How does a small helical protein grip a surface where exposed aromatic and aliphatic side chains sit among charges and open loop backbone? It has to cover the greasy groups without stranding the polar ones away from water. That is the problem posed by the NAC domain of Arabidopsis thaliana NAC domain-containing protein 68.

The target sequence: GLIGYRFSPTGEEVINHYLKNKLLGKYWLVDEAISEINILSHKPSKDLPKLARIQSEDLEWYFFSPIEYTNPNKMKMKRTTGSGFWKPTGVDREIRDKRGNGVVIGIKKTLVYHEGKSPHGVRTPWVMHEYHITCLPHHKRKYVVCQVKYK

We begin with a 93-residue minibinder: DDAKVDAFADYLLREAGLGGSSSRLRRRVRRALRIIQRAFQRIDRNPDDDDEIDRQVRRIKREAKKVARLLGMNRNEYRILLLHLIVVFSASN

A model of the two together, with the target as the first chain:
Amino acid sequence: GLIGYRFSPTGEEVINHYLKNKLLGKYWLVDEAISEINILSHKPSKDLPKLARIQSEDLEWYFFSPIEYTNPNKMKMKRTTGSGFWKPTGVDREIRDKRGNGVVIGIKKTLVYHEGKSPHGVRTPWVMHEYHITCLPHHKRKYVVCQVKYK
Amino acid sequence: DDAKVDAFADYLLREAGLGGSSSRLRRRVRRALRIIQRAFQRIDRNPDDDDEIDRQVRRIKREAKKVARLLGMNRNEYRILLLHLIVVFSASN
Repeated sequence: GLIGYRFSPTGEEVINHYLKNKLLGKYWLVDEAISEINILSHKPSKDLPKLARIQSEDLEWYFFSPIEYTNPNKMKMKRTTGSGFWKPTGVDREIRDKRGNGVVIGIKKTLVYHEGKSPHGVRTPWVMHEYHITCLPHHKRKYVVCQVKYK
Repeated sequence: DDAKVDAFADYLLREAGLGGSSSRLRRRVRRALRIIQRAFQRIDRNPDDDDEIDRQVRRIKREAKKVARLLGMNRNEYRILLLHLIVVFSASN
């Protein structure tokens, strides 16, 4: 019969469970639920829903993706895909630990996919929340979690 | 301690609409969850033993598949079950 399980991690859970365990090499805790892809290698409408391990009726999908930089010395992240680009929108939001004194453990960035060449692309309904851990040493921050939504 | 096992078994049975059905079903779900709990405990005691971790992960997946079959879960529900088991029974959370 139908059971009421759903996959809807909070931002704190994304950081403290999924990202932390992935980055510390404890893949068995997380990889069965969240696939690893390079988010910049895919067109959202063609690829992303089929690549997610958890299929969602809420039109959202989760991935681990490696961080890529256009210039590693400047820490400028690559945002372009083969046919479009992810454009940052709004303000970044801090994610705080639910335990202890609520210290900042990560940052949530929001991006909207545009088709075409930056900066002149056409806005699409594809939105991504990109979760960055900040509570581990920088050299261990090799991945983000991408929560991709179709709005 | 079986308190986590009992609580999670009752939760799963209620969510599947089977809360009042069968003591045999409840006992089979509880047994699988107890094996899963012990497997997580073995991993916690052996955090640097990759072979032991691999063995226990296979055991966890096998028992989780039994629970999924007993409760009529599809593939997506099985993966969500696995995520919940990790959250409930893993010491790293």

Every structure here is a computer model, and every effect on binding is predicted from those models rather than measured.

Is isoleucine 53 to valine harmful or helpful to the complex? Result: neither; roughly neutral in the prediction. Ile53, on binder helix 3, rests against target Trp28, which the shorter valine hardly reaches. That contact seems dispensable, although shifts elsewhere may compensate. The starting sequence remains our working design.

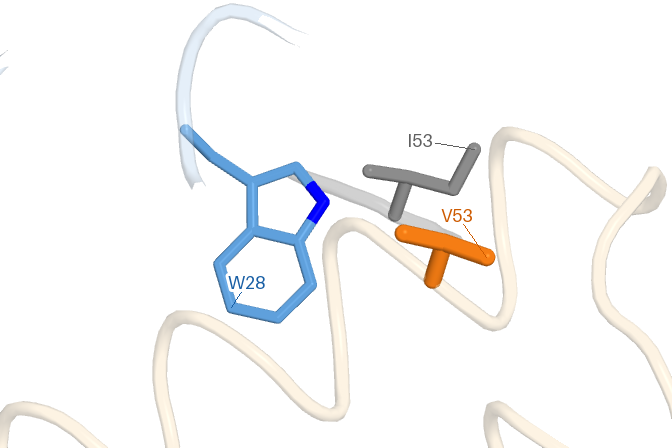
Isoleucine 53 to valine beside target Trp28, with the old side chain gray, the new one orange and target residues blue. Each close-up shows one of several predicted models, with close polar atoms joined by dashes; the text follows the consensus of the predictions, so the two can differ.

Does glutamate 77 to aspartate make a better, worse or equivalent binder? Result: a far better predicted binder. On helix 4, Glu77 only grazes target Gly1, Leu2 and Ile3, whereas Asp77 settles against target Tyr5. Binder Glu15 also comes to rest on that tyrosine, and the backbone of binder Leu12 hydrogen-bonds to it. The charge is unchanged, so the shorter side chain plausibly lets helices 1 and 4 close around the ring. Asp77 joins the working design.

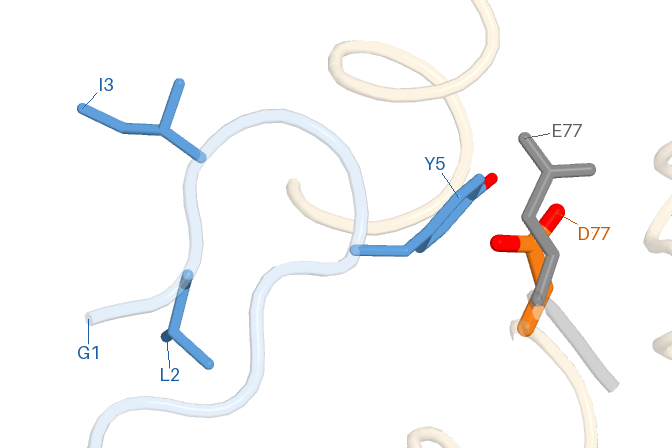
Glutamate 77 to aspartate, with target Gly1, Leu2, Ile3 and Tyr5.

Does arginine 79 to leucine hurt binding? Result: no, it is predicted to help. Arg79, on helix 4, hydrogen-bonds to the backbone of target Arg53, but brings its positive charge close to that arginine's own. Leucine gives up the bond, still lies against target Ala33, Arg53 and Ile54, and adds Glu32. Relieving the repulsion while preserving the packing likely outweighs the lost bond. We keep Leu79.

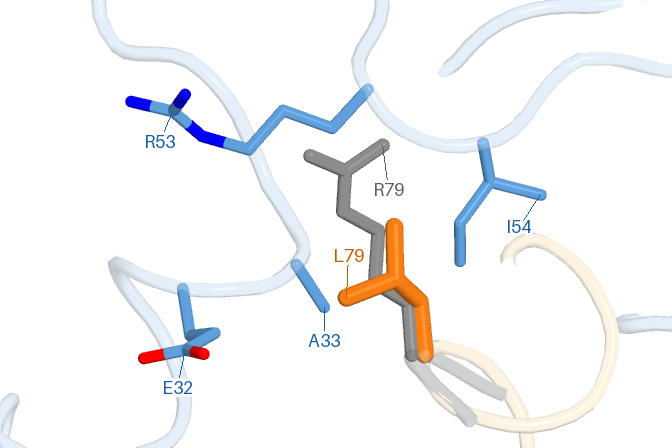
Arginine 79 to leucine, with target Glu32, Ala33, Arg53 and Ile54.

After serine 92 to aspartate, how well is the binder expected to bind? Result: about as well as before. In the binder's tail, a hydrogen bond to target Arg99 becomes a salt bridge. Such bridges often gain little where water competes for both charges, which may apply here. The working design stays as it is.

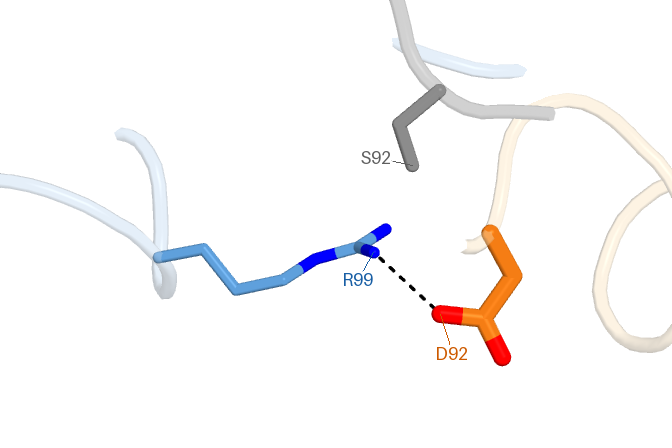
Serine 92 to aspartate near target Arg99, with the old binder superimposed on the new pose.

Are leucine 83 to serine and isoleucine 86 to serine, together, harmful or helpful? Result: harmful, by prediction. On helix 4, Leu83 nestles among target Phe7, Tyr18, Val30, Ala33 and Ile34, while Ile86 covers target Leu29. Ser83 retains only Phe7, and Ser86 hydrogen-bonds to target His17 and the Leu29 backbone. The new bonds apparently cannot repay the lost hydrophobic burial, though we cannot apportion the damage between the replacements. Neither is kept.

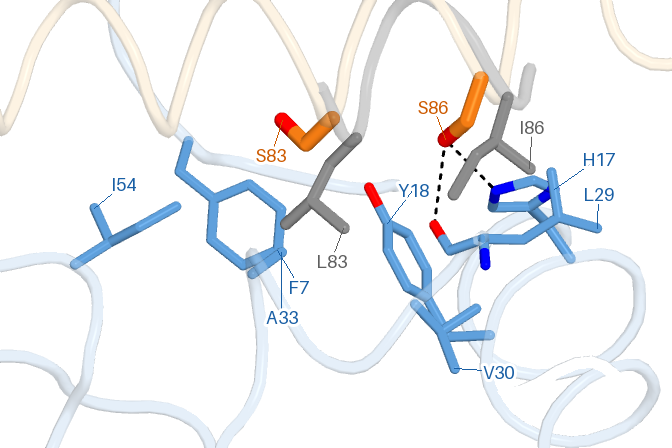
Leucine 83 and isoleucine 86 to serine, with target Phe7, His17, Tyr18, Leu29, Val30, Ala33 and Ile54.

How does asparagine 93 to aspartate compare: better, worse or equivalent? Result: a worse binder in the model. The binder's last residue trades a hydrogen bond to target Lys26 for a salt bridge to Arg99. Elsewhere, binder Tyr11 leaves target Tyr5, and the Leu83 backbone loses its bond to target Tyr18. The added charge may tug the binder into a poorer fit, but the cause is unclear. Asn93 stays.

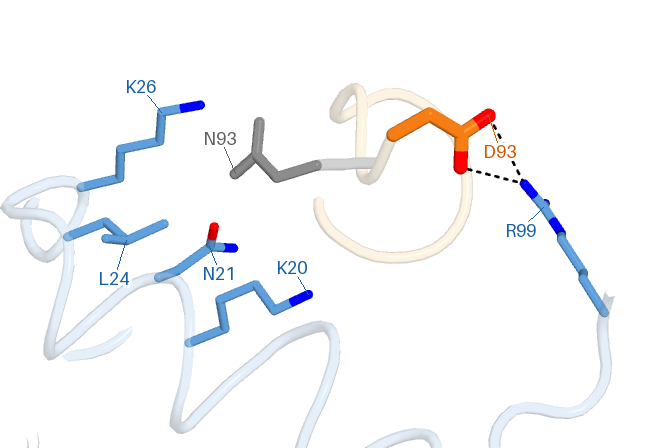
Asparagine 93 to aspartate, with target Lys20, Asn21, Leu24, Lys26 and Arg99.

Does serine 21 to alanine hurt binding? Result: no, computed binding is essentially unchanged. Neither side chain at this binder loop position touches the target consistently, so the hydroxyl presumably has little to contribute. We retain serine.

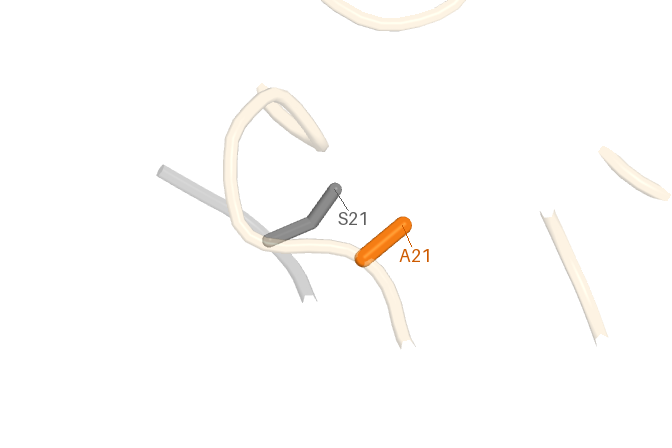
Serine 21 to alanine, with no target residue near enough to show.

After isoleucine 80 to tryptophan, how well does the variant bind? Result: far less well than before, the prediction says. Ile80, on helix 4, fits among target Tyr5, Arg6, Phe7 and Ile54. Tryptophan adds a hydrogen bond to the Arg6 backbone but loses Ile54, and binder Arg75 ends up near the like-charged target Arg53. The large ring probably fits this space poorly and displaces its neighbours. We keep Ile80.

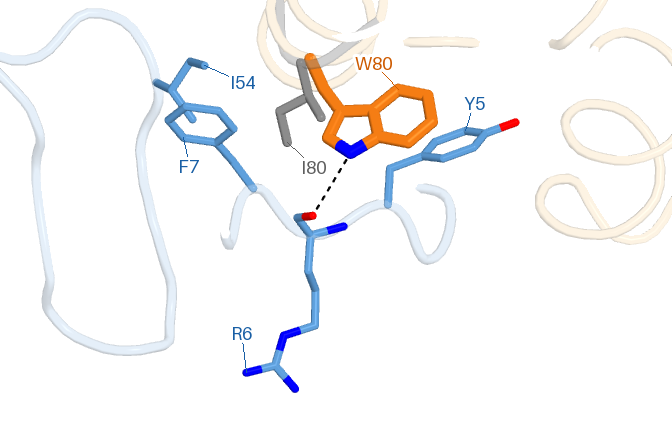
Isoleucine 80 to tryptophan, with target Tyr5, Arg6, Phe7 and Ile54.

Is asparagine 93 to tryptophan harmful or helpful? Result: neither; the modelled effect is roughly neutral. In place of the bond to target Lys26, the terminal tryptophan spreads over target Asn16, Lys20, Leu24 and Leu136, with hydrogen bonds to the Asn16 backbone and to Arg99. The broader contact earns nothing evident, perhaps because pinning down a chain end has its own cost. The variant is set aside.

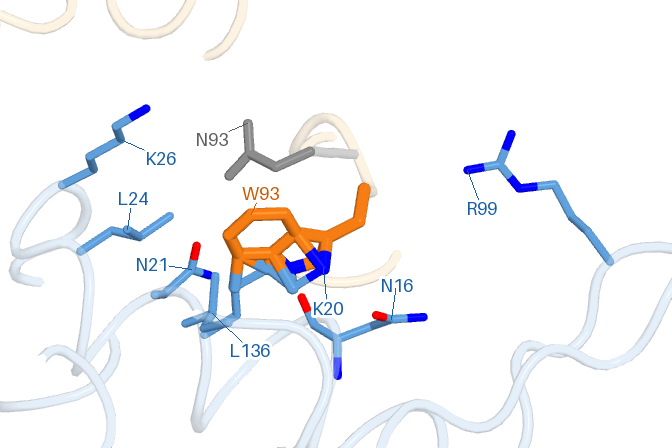
Asparagine 93 to tryptophan, with target residues including Asn16, Lys20, Leu24, Lys26, Arg99 and Leu136.

Does valine 57 to isoleucine give a better, worse or equivalent binder? Result: probably a worse one, though the prediction is uncertain. Val57, on helix 3, sits against target Trp28; isoleucine meets Tyr27 and Leu29 instead. The extra carbon may disturb how the helix seats on the tryptophan. Val57 remains.

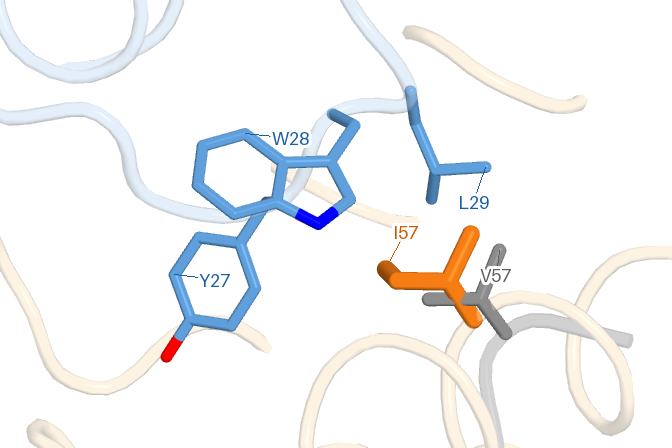
Valine 57 to isoleucine, with target Tyr27, Trp28 and Leu29.

Does combining glutamate 15 to lysine with serine 92 to aspartate hurt binding? Result: no, it is expected to help slightly. On helix 1, Lys15 preserves the glutamate's contact with target Tyr5 and also reaches Gly4, hydrogen-bonding to its backbone. In the tail, Asp92 leans on target Arg99, where serine made a hydrogen bond. Since Asp92 alone is neutral, lysine is the likelier source of the gain, though it is not tested separately. Both enter the working design.

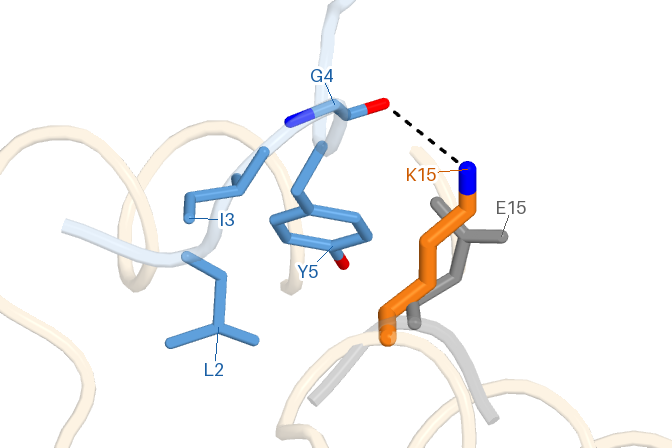
Glutamate 15 to lysine, with target Leu2, Ile3, Gly4 and Tyr5.

After phenylalanine 8 to histidine, how well is the binder predicted to bind? Result: slightly better than before. This helix 1 position becomes more polar, but neither residue holds a lasting contact with the target, so the contacts do not explain the gain. His8 is carried forward.

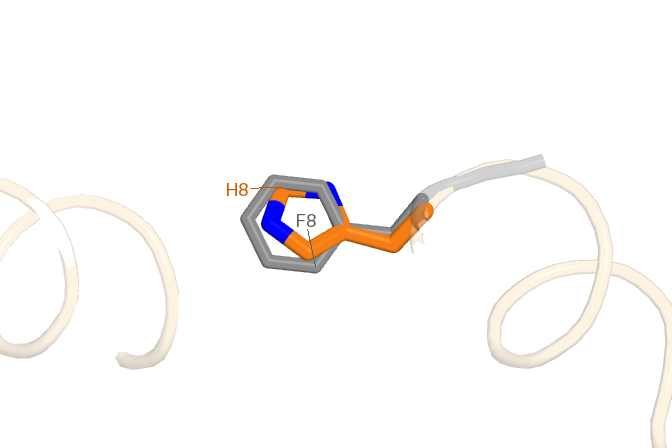
Phenylalanine 8 to histidine, with no target residue close enough to appear.

Does lysine 15 to arginine hurt binding? Result: no, predicted binding is essentially unchanged. Both residues lie along target Leu2 and Tyr5, but arginine hydrogen-bonds to the target backbone at Ile3 rather than Gly4. Either long, positive side chain seems to suit this loop. The working design keeps lysine.

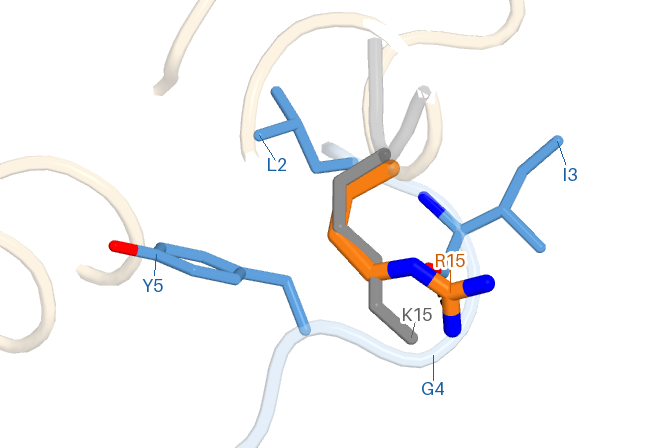
Lysine 15 to arginine, with target Leu2, Ile3, Gly4 and Tyr5.

Is the binder better, worse or equivalent after tyrosine 78 to histidine? Result: far worse, as computed. Tyr78, on helix 4, only brushes target Glu32, yet with histidine the binder can no longer be placed reliably on the target. So faint a contact does not explain this; perhaps tyrosine supports the binder's own fold. Tyr78 stays.

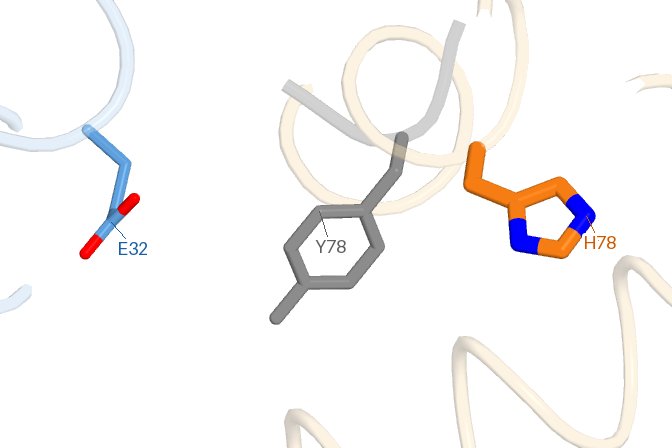
Tyrosine 78 to histidine near target Glu32.

The best design overall carries His8, Lys15, Asp77, Leu79 and Asp92. Its interface is modelled with confidence, and it is predicted to bind far better than the starting design.

Its sequence: DDAKVDAHADYLLRKAGLGGSSSRLRRRVRRALRIIQRAFQRIDRNPDDDDEIDRQVRRIKREAKKVARLLGMNRNDYLILLLHLIVVFSADN

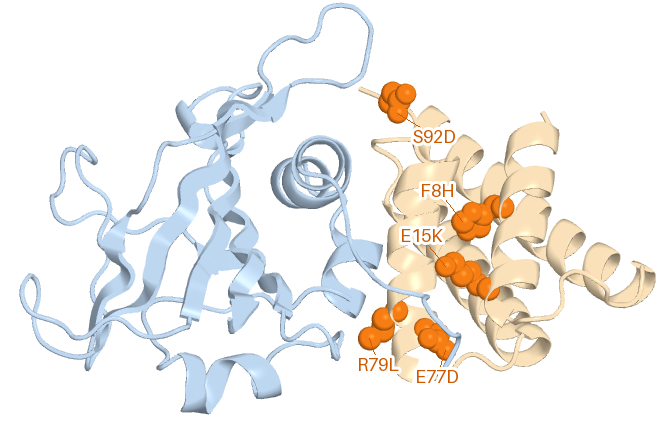
The whole final complex, with the target pale blue, the binder pale orange and side chains that differ from the start as orange spheres.

What, then, does this target want? The predictions favor a closely fitted hydrophobic face on binder helix 4: isoleucine at 80 between target Tyr5, Phe7 and Ile54, aliphatic residues at 83 and 86 over the Tyr18 and Leu29 patch, and uncharged leucine at 79 beside target Arg53. Around target Tyr5 they strongly favor the short aspartate at binder position 77, and appear mildly to favor lysine or arginine at 15. Binder Ile43 and Val57 cover target Trp28, with valine probably the better size at 57, while binder Lys61 pairs with target Glu32.

The predictions disfavor a bulky ring at binder position 80, serines at 83 and 86 together, histidine in place of Tyr78, and aspartate at 93. Added salt bridges or packing in the tail bring no predicted gain on their own; the fit of helix 4 appears to matter most.